# Fitting an antibody Fv to a PadR family regulator

The target, a PadR family transcriptional regulator from Oscillospiraceae: MSIKGSFKKGSLDMLVLALLTSGDKYGYEISQAIGERGSSVLRLPEGSLYPTLYRLEKDGHISSYRKQVGERRMRIYYHLEATGAEKLTELIEEYNAVNEAIQKILSGLGE

The starting antibody Fv: VH: DVQLQESGPSLVKPSQTLSLTCSVTGDSITDDIWSWIRKFPGNRLEYMGFVDDKGFIFYNPSLKSRISITRDTSKNQYYLDLNSVTTEDTATYYCANDGTGYWGQGTLVTVSA VL: DIVLTQSPATLSVTPGNSVSLSCRASQSIKKHLHWYQQKSHESPRLLIKYASTLASGIPSRFSGSGSGTDFTLSINSVETEDFGMYFCQQLGSPLLTFGGGTKLEIK

The two are predicted to dock like this:
Amino acid sequence: MSIKGSFKKGSLDMLVLALLTSGDKYGYEISQAIGERGSSVLRLPEGSLYPTLYRLEKDGHISSYRKQVGERRMRIYYHLEATGAEKLTELIEEYNAVNEAIQKILSGLGE
Amino acid sequence: DVQLQESGPSLVKPSQTLSLTCSVTGDSITDDIWSWIRKFPGNRLEYMGFVDDKGFIFYNPSLKSRISITRDTSKNQYYLDLNSVTTEDTATYYCANDGTGYWGQGTLVTVSA
Amino acid sequence: DIVLTQSPATLSVTPGNSVSLSCRASQSIKKHLHWYQQKSHESPRLLIKYASTLASGIPSRFSGSGSGTDFTLSINSVETEDFGMYFCQQLGSPLLTFGGGTKLEIK
């Protein structure tokens, strides 16, 4: 696994949870938001949307439900659970700690 | 009215691939969640997976290594491939639309030497 | 996976009497539960949406109740066309699961 691939996998959970802090979302909205806000660096790997969401749901961090939209359409919406909000805080703290440690190492290269 | 029709072989030999087509009329498969479900002898139902309105696919984890779901929006059809079948895959296979709760009539597929 | 347990497995009833069928979920699915009827050699027929909403074209003698983990399908004054299999389906997960079914048969 490349360094970029490893960071991307760990970050996807954090980003999905963060996007749900503003309210329940349809799975496509989550995928689009990551792609648009992540530019060319962050994007969901092909075929990873539902596996990622399913894992977070099995861990209890989000829940899902099928919701009828319009007359006949069905979409799957996702909801951030309390444990998911707590997990988000932990993931942000871990990310920041790792990033800070890496920056210390990298800044020492010029010495 | 939305109508779903399964088609494909009724008999498949062990180790082969079971391939089914769902033909949808009365709605576009780009507008909802379209599913494959099977009913075993003894009336147990198993959800196999779906393709959603944007073409994203979910597979039942118990089938992940053997299942493929695809769609052709120009034909308004979606498909099921189940690889390496055994006699335990003998079941009535349904396609279904999650939004309306409509199911196709079902097609019995027997896996036998 | 969310497990749905239906009881009883078989229910014998004389037409005209009322019955209730149970479906219990292994974790809360709020109201995300559907009820289906399936008669011999027919496709499943949606009866109840989201625990309590009667599906289009379904007679009012059918009703559903419950929330969380405990759900009930009620049939008031069973008619002869009501005999067959009944099963619940949860929609609280991308992986839909089904109950084992209750066979409603003539006494």

The site combines a helical patch of tyrosines (Tyr28, Tyr50, Tyr54) with strands and a loop rich in arginine (Arg66, Arg72, Arg73, Arg75). Antibody residues are marked VH or VL and numbered sequentially along each chain; unmarked residues belong to the target.

All structures and binding outcomes here are computer predictions, not measurements. Each mutant is compared with the parent, the best design so far, and replaces it only if predicted to bind better.

## CDR-H2 and the light chain loops

VH Phe50 rests against target Tyr50 and Ile76, while VL Lys30 only grazes Ser63 and Glu81. What follows from changing VH Phe50 to Gln and VL Lys30 to Ile? Predicted binding is far weaker, and the antibody can no longer be placed reliably on the target. Lost aromatic packing is a plausible cause, though neither substitution is tested alone.

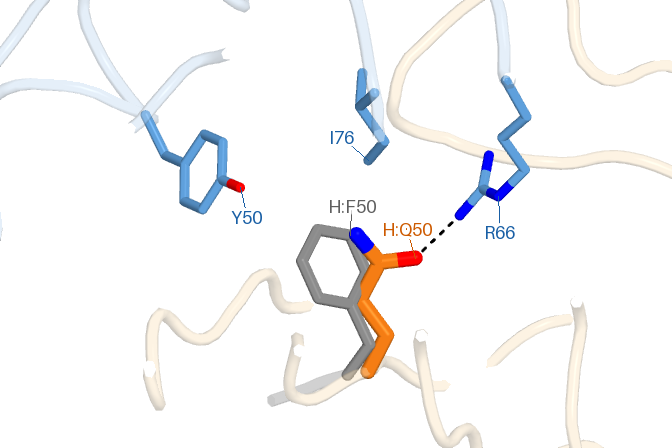
VH Phe50 to Gln, with the old side chain gray, the new one orange, and target Tyr50, Arg66 and Ile76 blue. Each close-up shows one of several predicted models, with close polar atoms joined by dashes; the text counts only contacts that most of the models share.

VL Leu96 lies against target Arg66. Does changing VL Leu96 to Ile matter? The mutant is predicted to bind about as well as the parent. Isoleucine keeps the contact, suggesting that either branching pattern fits.

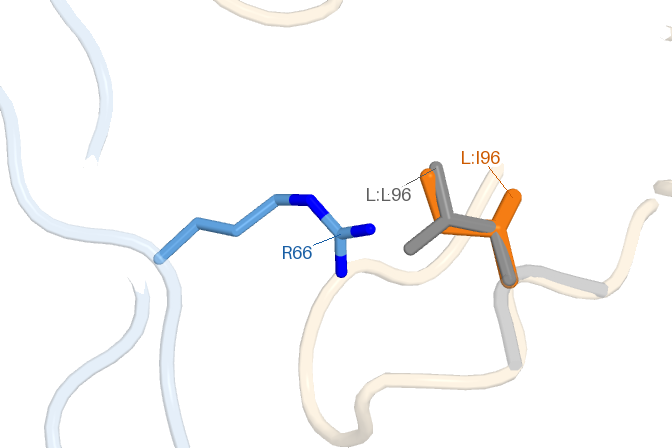
VL Leu96 to Ile, beside target Arg66.

VH Asp53 hydrogen-bonds to target Tyr26 and forms a salt bridge with Arg75, and the VL Ser93 backbone bonds to Arg66. What about VH Asp53 to Glu with VL Ser93 to Gly? Predicted binding is stronger, and both are carried forward. The glutamate gives up Tyr26 but packs against Arg75 and keeps the bridge, while the glycine adds a backbone bond to Ser64. Glycine's flexibility may help the loop meet the strand, but either substitution could be responsible.

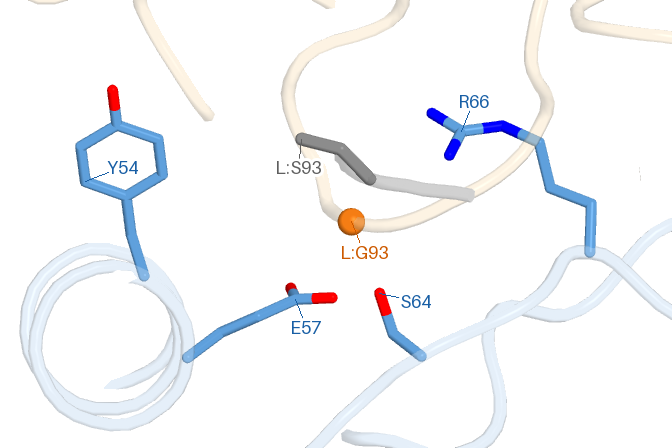
VL Ser93 to Gly, with target Tyr54, Glu57, Ser64 and Arg66.

VH Lys54 leans on target Tyr28. How does VH Lys54 to Phe fare? This mutant is predicted to bind worse. The ring reaches both Tyr26 and Tyr28, but packing is lost elsewhere, including VH Ile33 on Met74 and VH Glu53 on Arg75. Accommodating it may shift its neighbours.

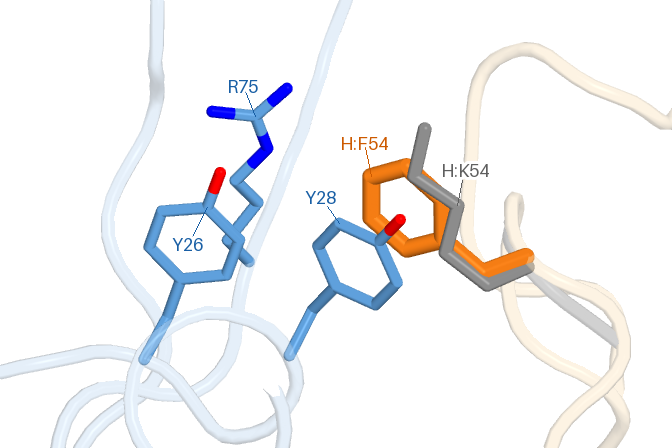
VH Lys54 to Phe, with target Tyr26, Tyr28 and Arg75.

VL Leu91 meets target Arg66 through packing and a bond between backbones, and VL Gly93 bonds to Ser64 and Arg66. What comes of VL Leu91 to Asp with VL Gly93 to Tyr? Predicted binding hardly changes. Those hydrogen bonds disappear, but the aspartate still touches Arg66 and the tyrosine lies against Glu57, perhaps compensating.

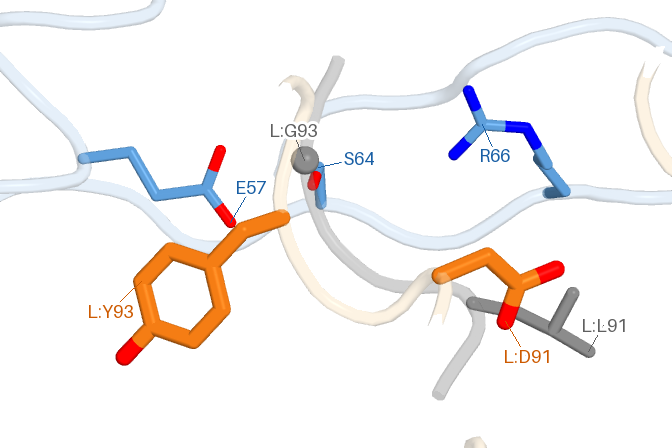
VL Gly93 to Tyr and VL Leu91 to Asp, with target Glu57, Ser64 and Arg66.

## Around target Arg66 and the tyrosine patch

VH Asp98 forms a salt bridge with target Arg66. What does lengthening it, VH Asp98 to Glu, do? The mutant is predicted to bind better and becomes the parent. Glutamate keeps the bridge and adds packing on Met74, while VH Gly99 and VL Tyr50 gain hydrogen bonds with Gln68. The extra methylene probably lets the charges pair while the loop settles more snugly.

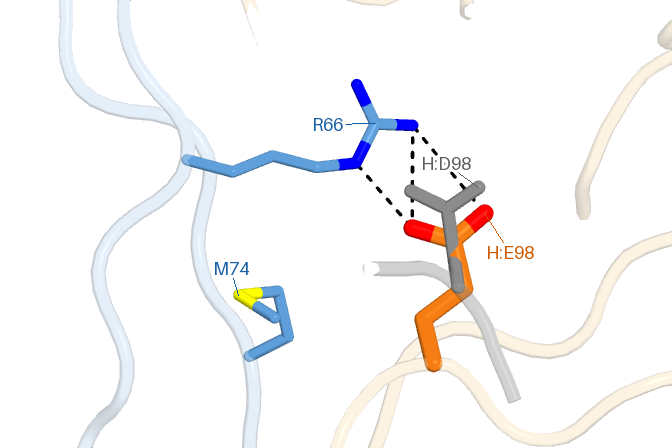
VH Asp98 to Glu, with target Arg66 and Met74.

Beside target Tyr28, what happens on reversing the charge, VH Lys54 to Asp? Predicted binding is weaker. Aspartate still touches Tyr28, but VH Asp52 stops packing on target Tyr50. Together with the phenylalanine result, this suggests that lysine's flexible, positively charged chain suits the Tyr28 ring.

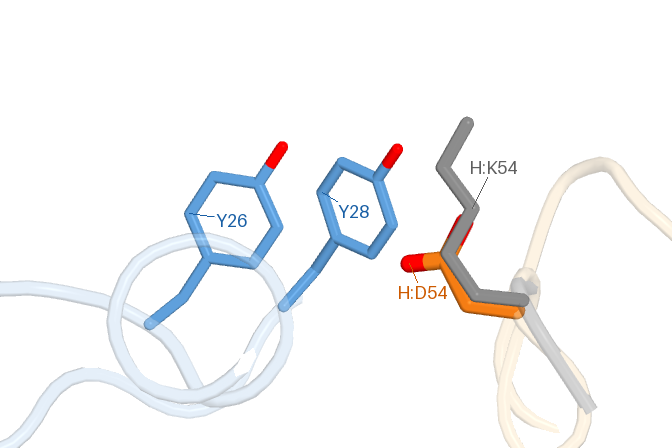
VH Lys54 to Asp, with target Tyr26 and Tyr28.

VH Trp34 has no lasting target contact, and VH Asp52 bonds to and packs against target Tyr50. VL Gly92 brushes Ser64, while VL Pro94 touches Tyr54 and bonds to Arg66. How does a mutant combining VH Trp34 to Tyr, VH Asp52 to Asn, VL Gly92 to Ile and VL Pro94 to His compare?

Its predicted binding is stronger, so all four are kept. The histidine retains proline's contacts, adds packing on Ile76 and hydrogen-bonds to Tyr78. The asparagine keeps the bond to Tyr50, and the other two make little or no contact. Elsewhere, VH Asp27 and VH Asp32 gain salt bridges with Arg73. Histidine's polar ring is an appealing explanation, but the credit belongs to the group.

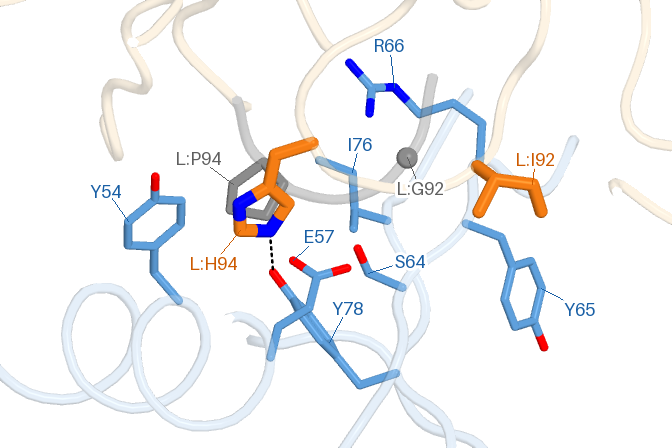
VL Pro94 to His and VL Gly92 to Ile, with target Tyr54, Glu57, Ser64, Tyr65, Arg66, Ile76 and Tyr78.

VH Ile57 makes no consistent contact with the target. Does VH Ile57 to Thr register? Predicted binding stays about level, probably because threonine does not engage the target either.

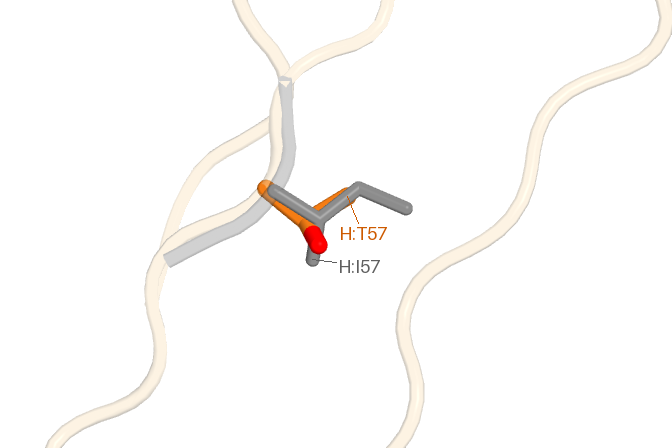
VH Ile57 to Thr, with no target residue near enough to draw.

VH Glu98 pairs with target Arg66 and touches Met74. What is the effect of VH Glu98 to Leu? The mutant is predicted to bind far worse. Leucine scarcely reaches either residue, and the VH Gly99 bond to Gln68 is lost too. A hydrophobic chain of similar size apparently cannot replace the carboxylate.

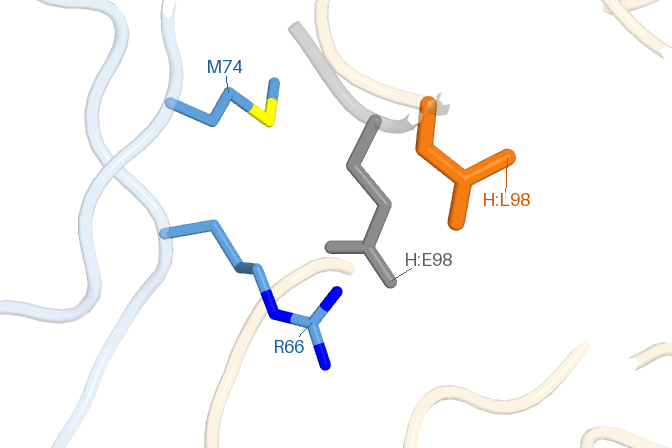
VH Glu98 to Leu, with target Arg66 and Met74.

VH Phe58 sits against target Tyr54. What does adding a hydroxyl, VH Phe58 to Tyr, bring? There is little difference in predicted binding, likely because the ring contact survives. Elsewhere, VL His94 gains a hydrogen bond to Glu57 as VH Asn52 loses its bond to Tyr50.

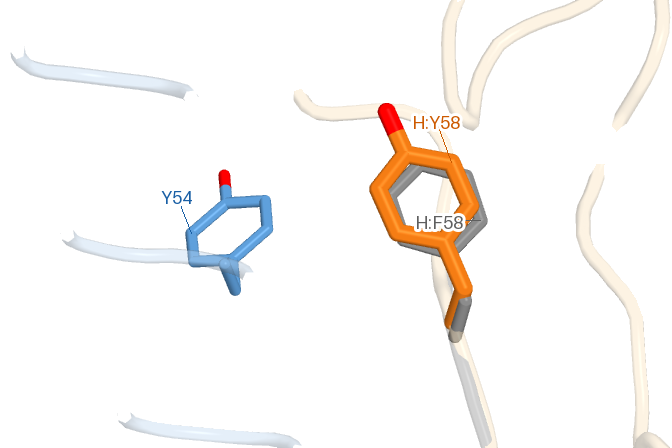
VH Phe58 to Tyr, beside target Tyr54.

Target Arg66 is held by the VH Glu98 salt bridge and by packing from VL Leu96. What of VH Glu98 to Lys with VL Leu96 to Thr? Predicted binding is much weaker. The threonine still touches Arg66 and the lysine touches Met74, but the bridge is gone. Losing the acid is the likely cause, as with VH Leu98, though the threonine may contribute.

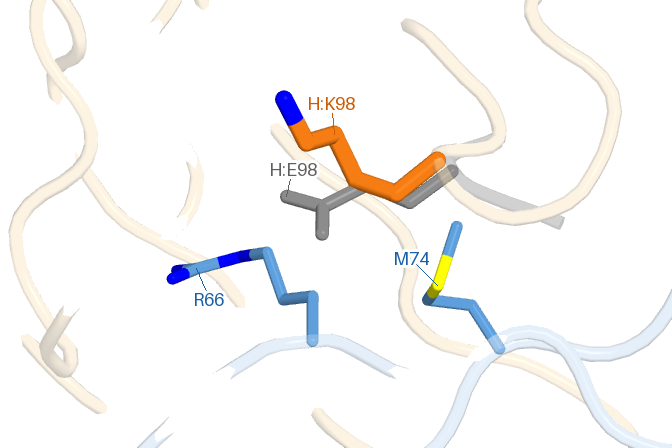
VH Glu98 to Lys, with target Arg66 and Met74.

## The target's arginine loop and helical face

The VH Gly99 backbone bonds to target Gln68, and VL Tyr50 bonds to the backbones of Arg66 and Gln68. How do VH Gly99 to Phe and VL Tyr50 to Phe play out? The mutant is predicted to bind worse. VH Phe99 spreads over Gln68, Glu71, Arg72 and Arg73, and VL Phe50 meets Met74, but the hydrogen bonds vanish. The added packing seems not to repay their loss.

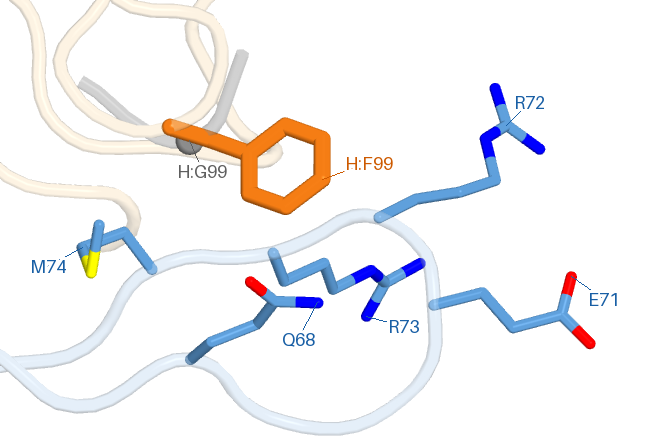
VH Gly99 to Phe, with target Gln68, Glu71, Arg72, Arg73 and Met74.

VH Thr100 touches target Arg72, and VL Gly93 bonds to Ser64 and Arg66. What do two acids, VH Thr100 to Asp and VL Gly93 to Asp, do? Predicted binding is weaker. VH Asp100 gains a salt bridge with Arg72, but VL Asp93 sits close to Glu57, and VH Asp32 loses its hold on Arg73. Repulsion and the lost bridge may outweigh the new one.

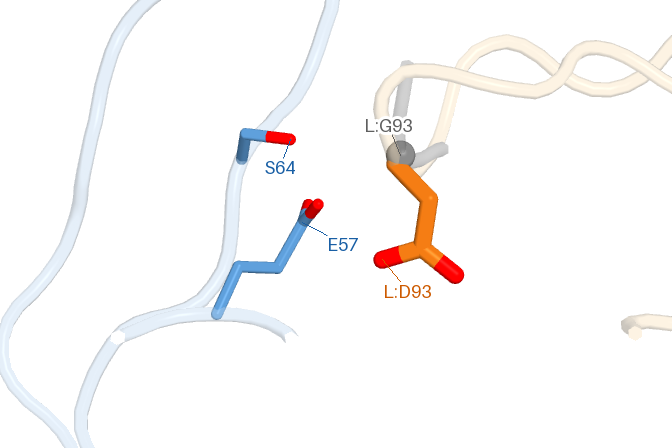
VL Gly93 to Asp, with target Glu57 and Ser64.

VH Asn52 and VH Phe56 engage target Tyr50, VH Lys54 touches Tyr28, and VL Leu91 holds Arg66. What results from VH Asn52 to Leu, VH Lys54 to Tyr, VH Phe56 to Trp and VL Leu91 to Ile? This combination is predicted to bind worse. The leucine meets Ile76, the tyrosine stays on Tyr28, and the tryptophan covers Gly27, Leu49 and Tyr50. However, leucine forfeits the hydrogen bond to Tyr50, and isoleucine the backbone bond to Arg66. Those losses, or removal of the lysine, could explain the result.

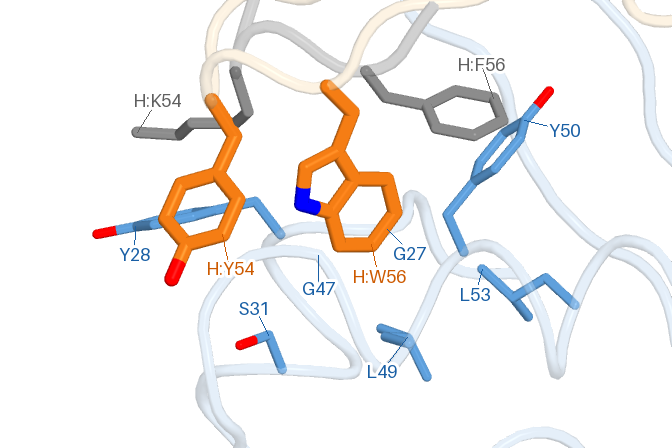
VH Phe56 to Trp and VH Lys54 to Tyr, with target Gly27, Tyr28, Ser31, Gly47, Leu49, Tyr50 and Leu53.

VH Glu53 pairs with target Arg75. What does reverting VH Glu53 to Asp show? Predicted binding is essentially unchanged. Aspartate keeps the bridge and regains the bond to Tyr26. Either acid seems to serve, hinting that the earlier gain owes more to VL Gly93.

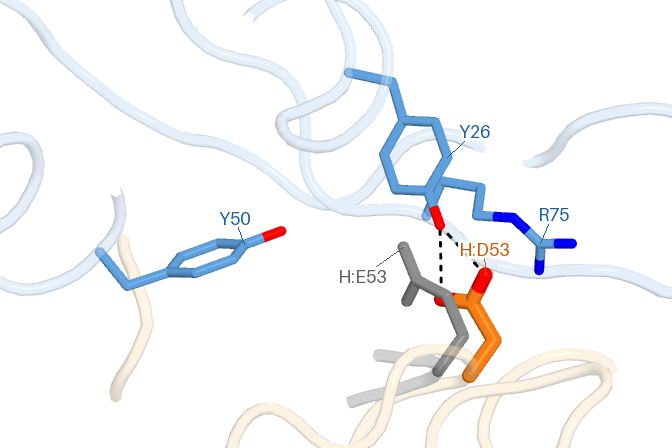
VH Glu53 to Asp, with target Tyr26, Tyr50 and Arg75.

VH Phe56 rests on target Tyr50, and framework residue VL Lys49 skims Gln68. Where do VH Phe56 to His and VL Lys49 to Glu lead? The mutant is predicted to bind much like the parent. The histidine keeps Tyr50 and bonds to Tyr54, and the glutamate bridges to Arg72. Losses elsewhere, including the VH Asp32 bridge to Arg73, may cancel these gains.

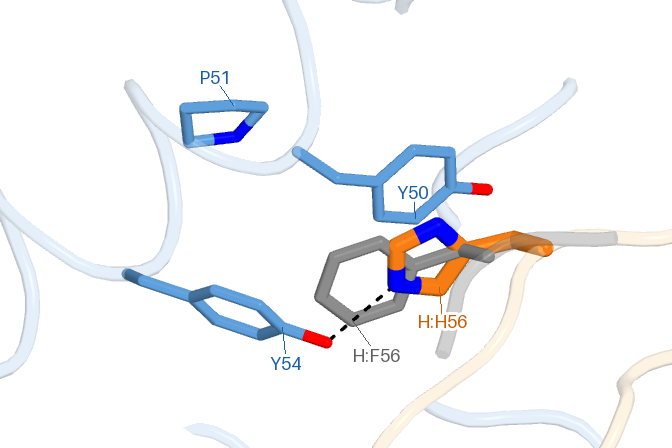
VH Phe56 to His, with target Tyr50, Pro51 and Tyr54.

VH Asp27 pairs with target Arg73, VH Lys54 touches Tyr28, and VL Leu91 and VL Gly93 bond to the Arg66 strand. What happens with VH Asp27 to Lys, VH Lys54 to Arg, VL Leu91 to Pro and VL Gly93 to Ile? Predicted binding is far weaker. The VL backbone bonds persist and VH Arg54 bridges to Glu46, but VH Lys27 brings positive charge near Arg72 and Arg73, and VH Asp31 loses Arg73. Repulsion is a likely cause, though no substitution is isolated.

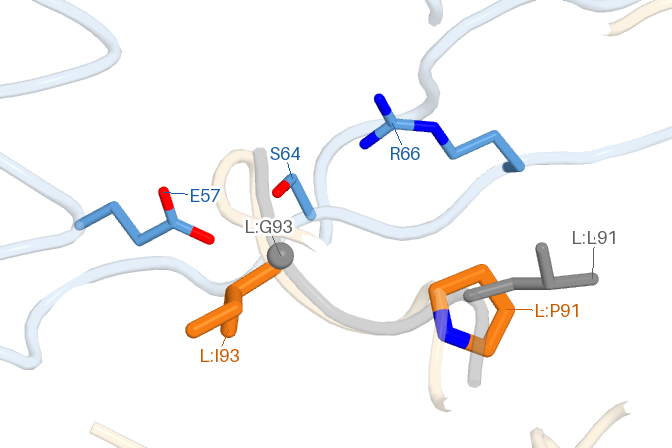
VL Gly93 to Ile and VL Leu91 to Pro, with target Glu57, Ser64 and Arg66.

## The whole interface

The best design overall: VH: DVQLQESGPSLVKPSQTLSLTCSVTGDSITDDIYSWIRKFPGNRLEYMGFVNEKGFIFYNPSLKSRISITRDTSKNQYYLDLNSVTTEDTATYYCANEGTGYWGQGTLVTVSA VL: DIVLTQSPATLSVTPGNSVSLSCRASQSIKKHLHWYQQKSHESPRLLIKYASTLASGIPSRFSGSGSGTDFTLSINSVETEDFGMYFCQQLIGHLLTFGGGTKLEIK

It carries VH Trp34 to Tyr, VH Asp52 to Asn, VH Asp53 to Glu, VH Asp98 to Glu, VL Gly92 to Ile, VL Ser93 to Gly and VL Pro94 to His. Its interface is modelled with confidence, and it is predicted to bind far better than the starting Fv.

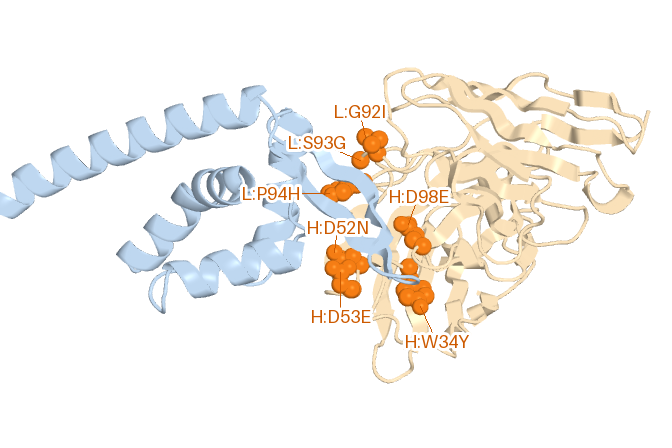
The final complex, with the target pale blue, the antibody pale orange and side chains that differ from the start as orange spheres.

The predictions favor acids facing the target's arginines. The clearest case is VH Glu98 at Arg66, where both charge and length appear to count. VH Asp27, VH Asp31 and VH Asp32 surround Arg73, and either acid at VH position 53 serves Arg75.

Along the strands, they favor hydrogen bonds from VH Gly99, VL Tyr50 and the CDR-L3 backbone, with VL His94 reaching Tyr78. Hydrophobic VH Ile33 and VH Phe50 cover Ile76. The tyrosine patch suits lysine at VH position 54 and rings at VH positions 56 and 58.

They disfavor removing the acid at VH position 98 or putting phenylalanine or aspartate at VH position 54. Combined mutants also caution against glutamine at VH position 50, positive charge near Arg73, an acid near Glu57, and trading the Gln68 hydrogen bonds for bulk.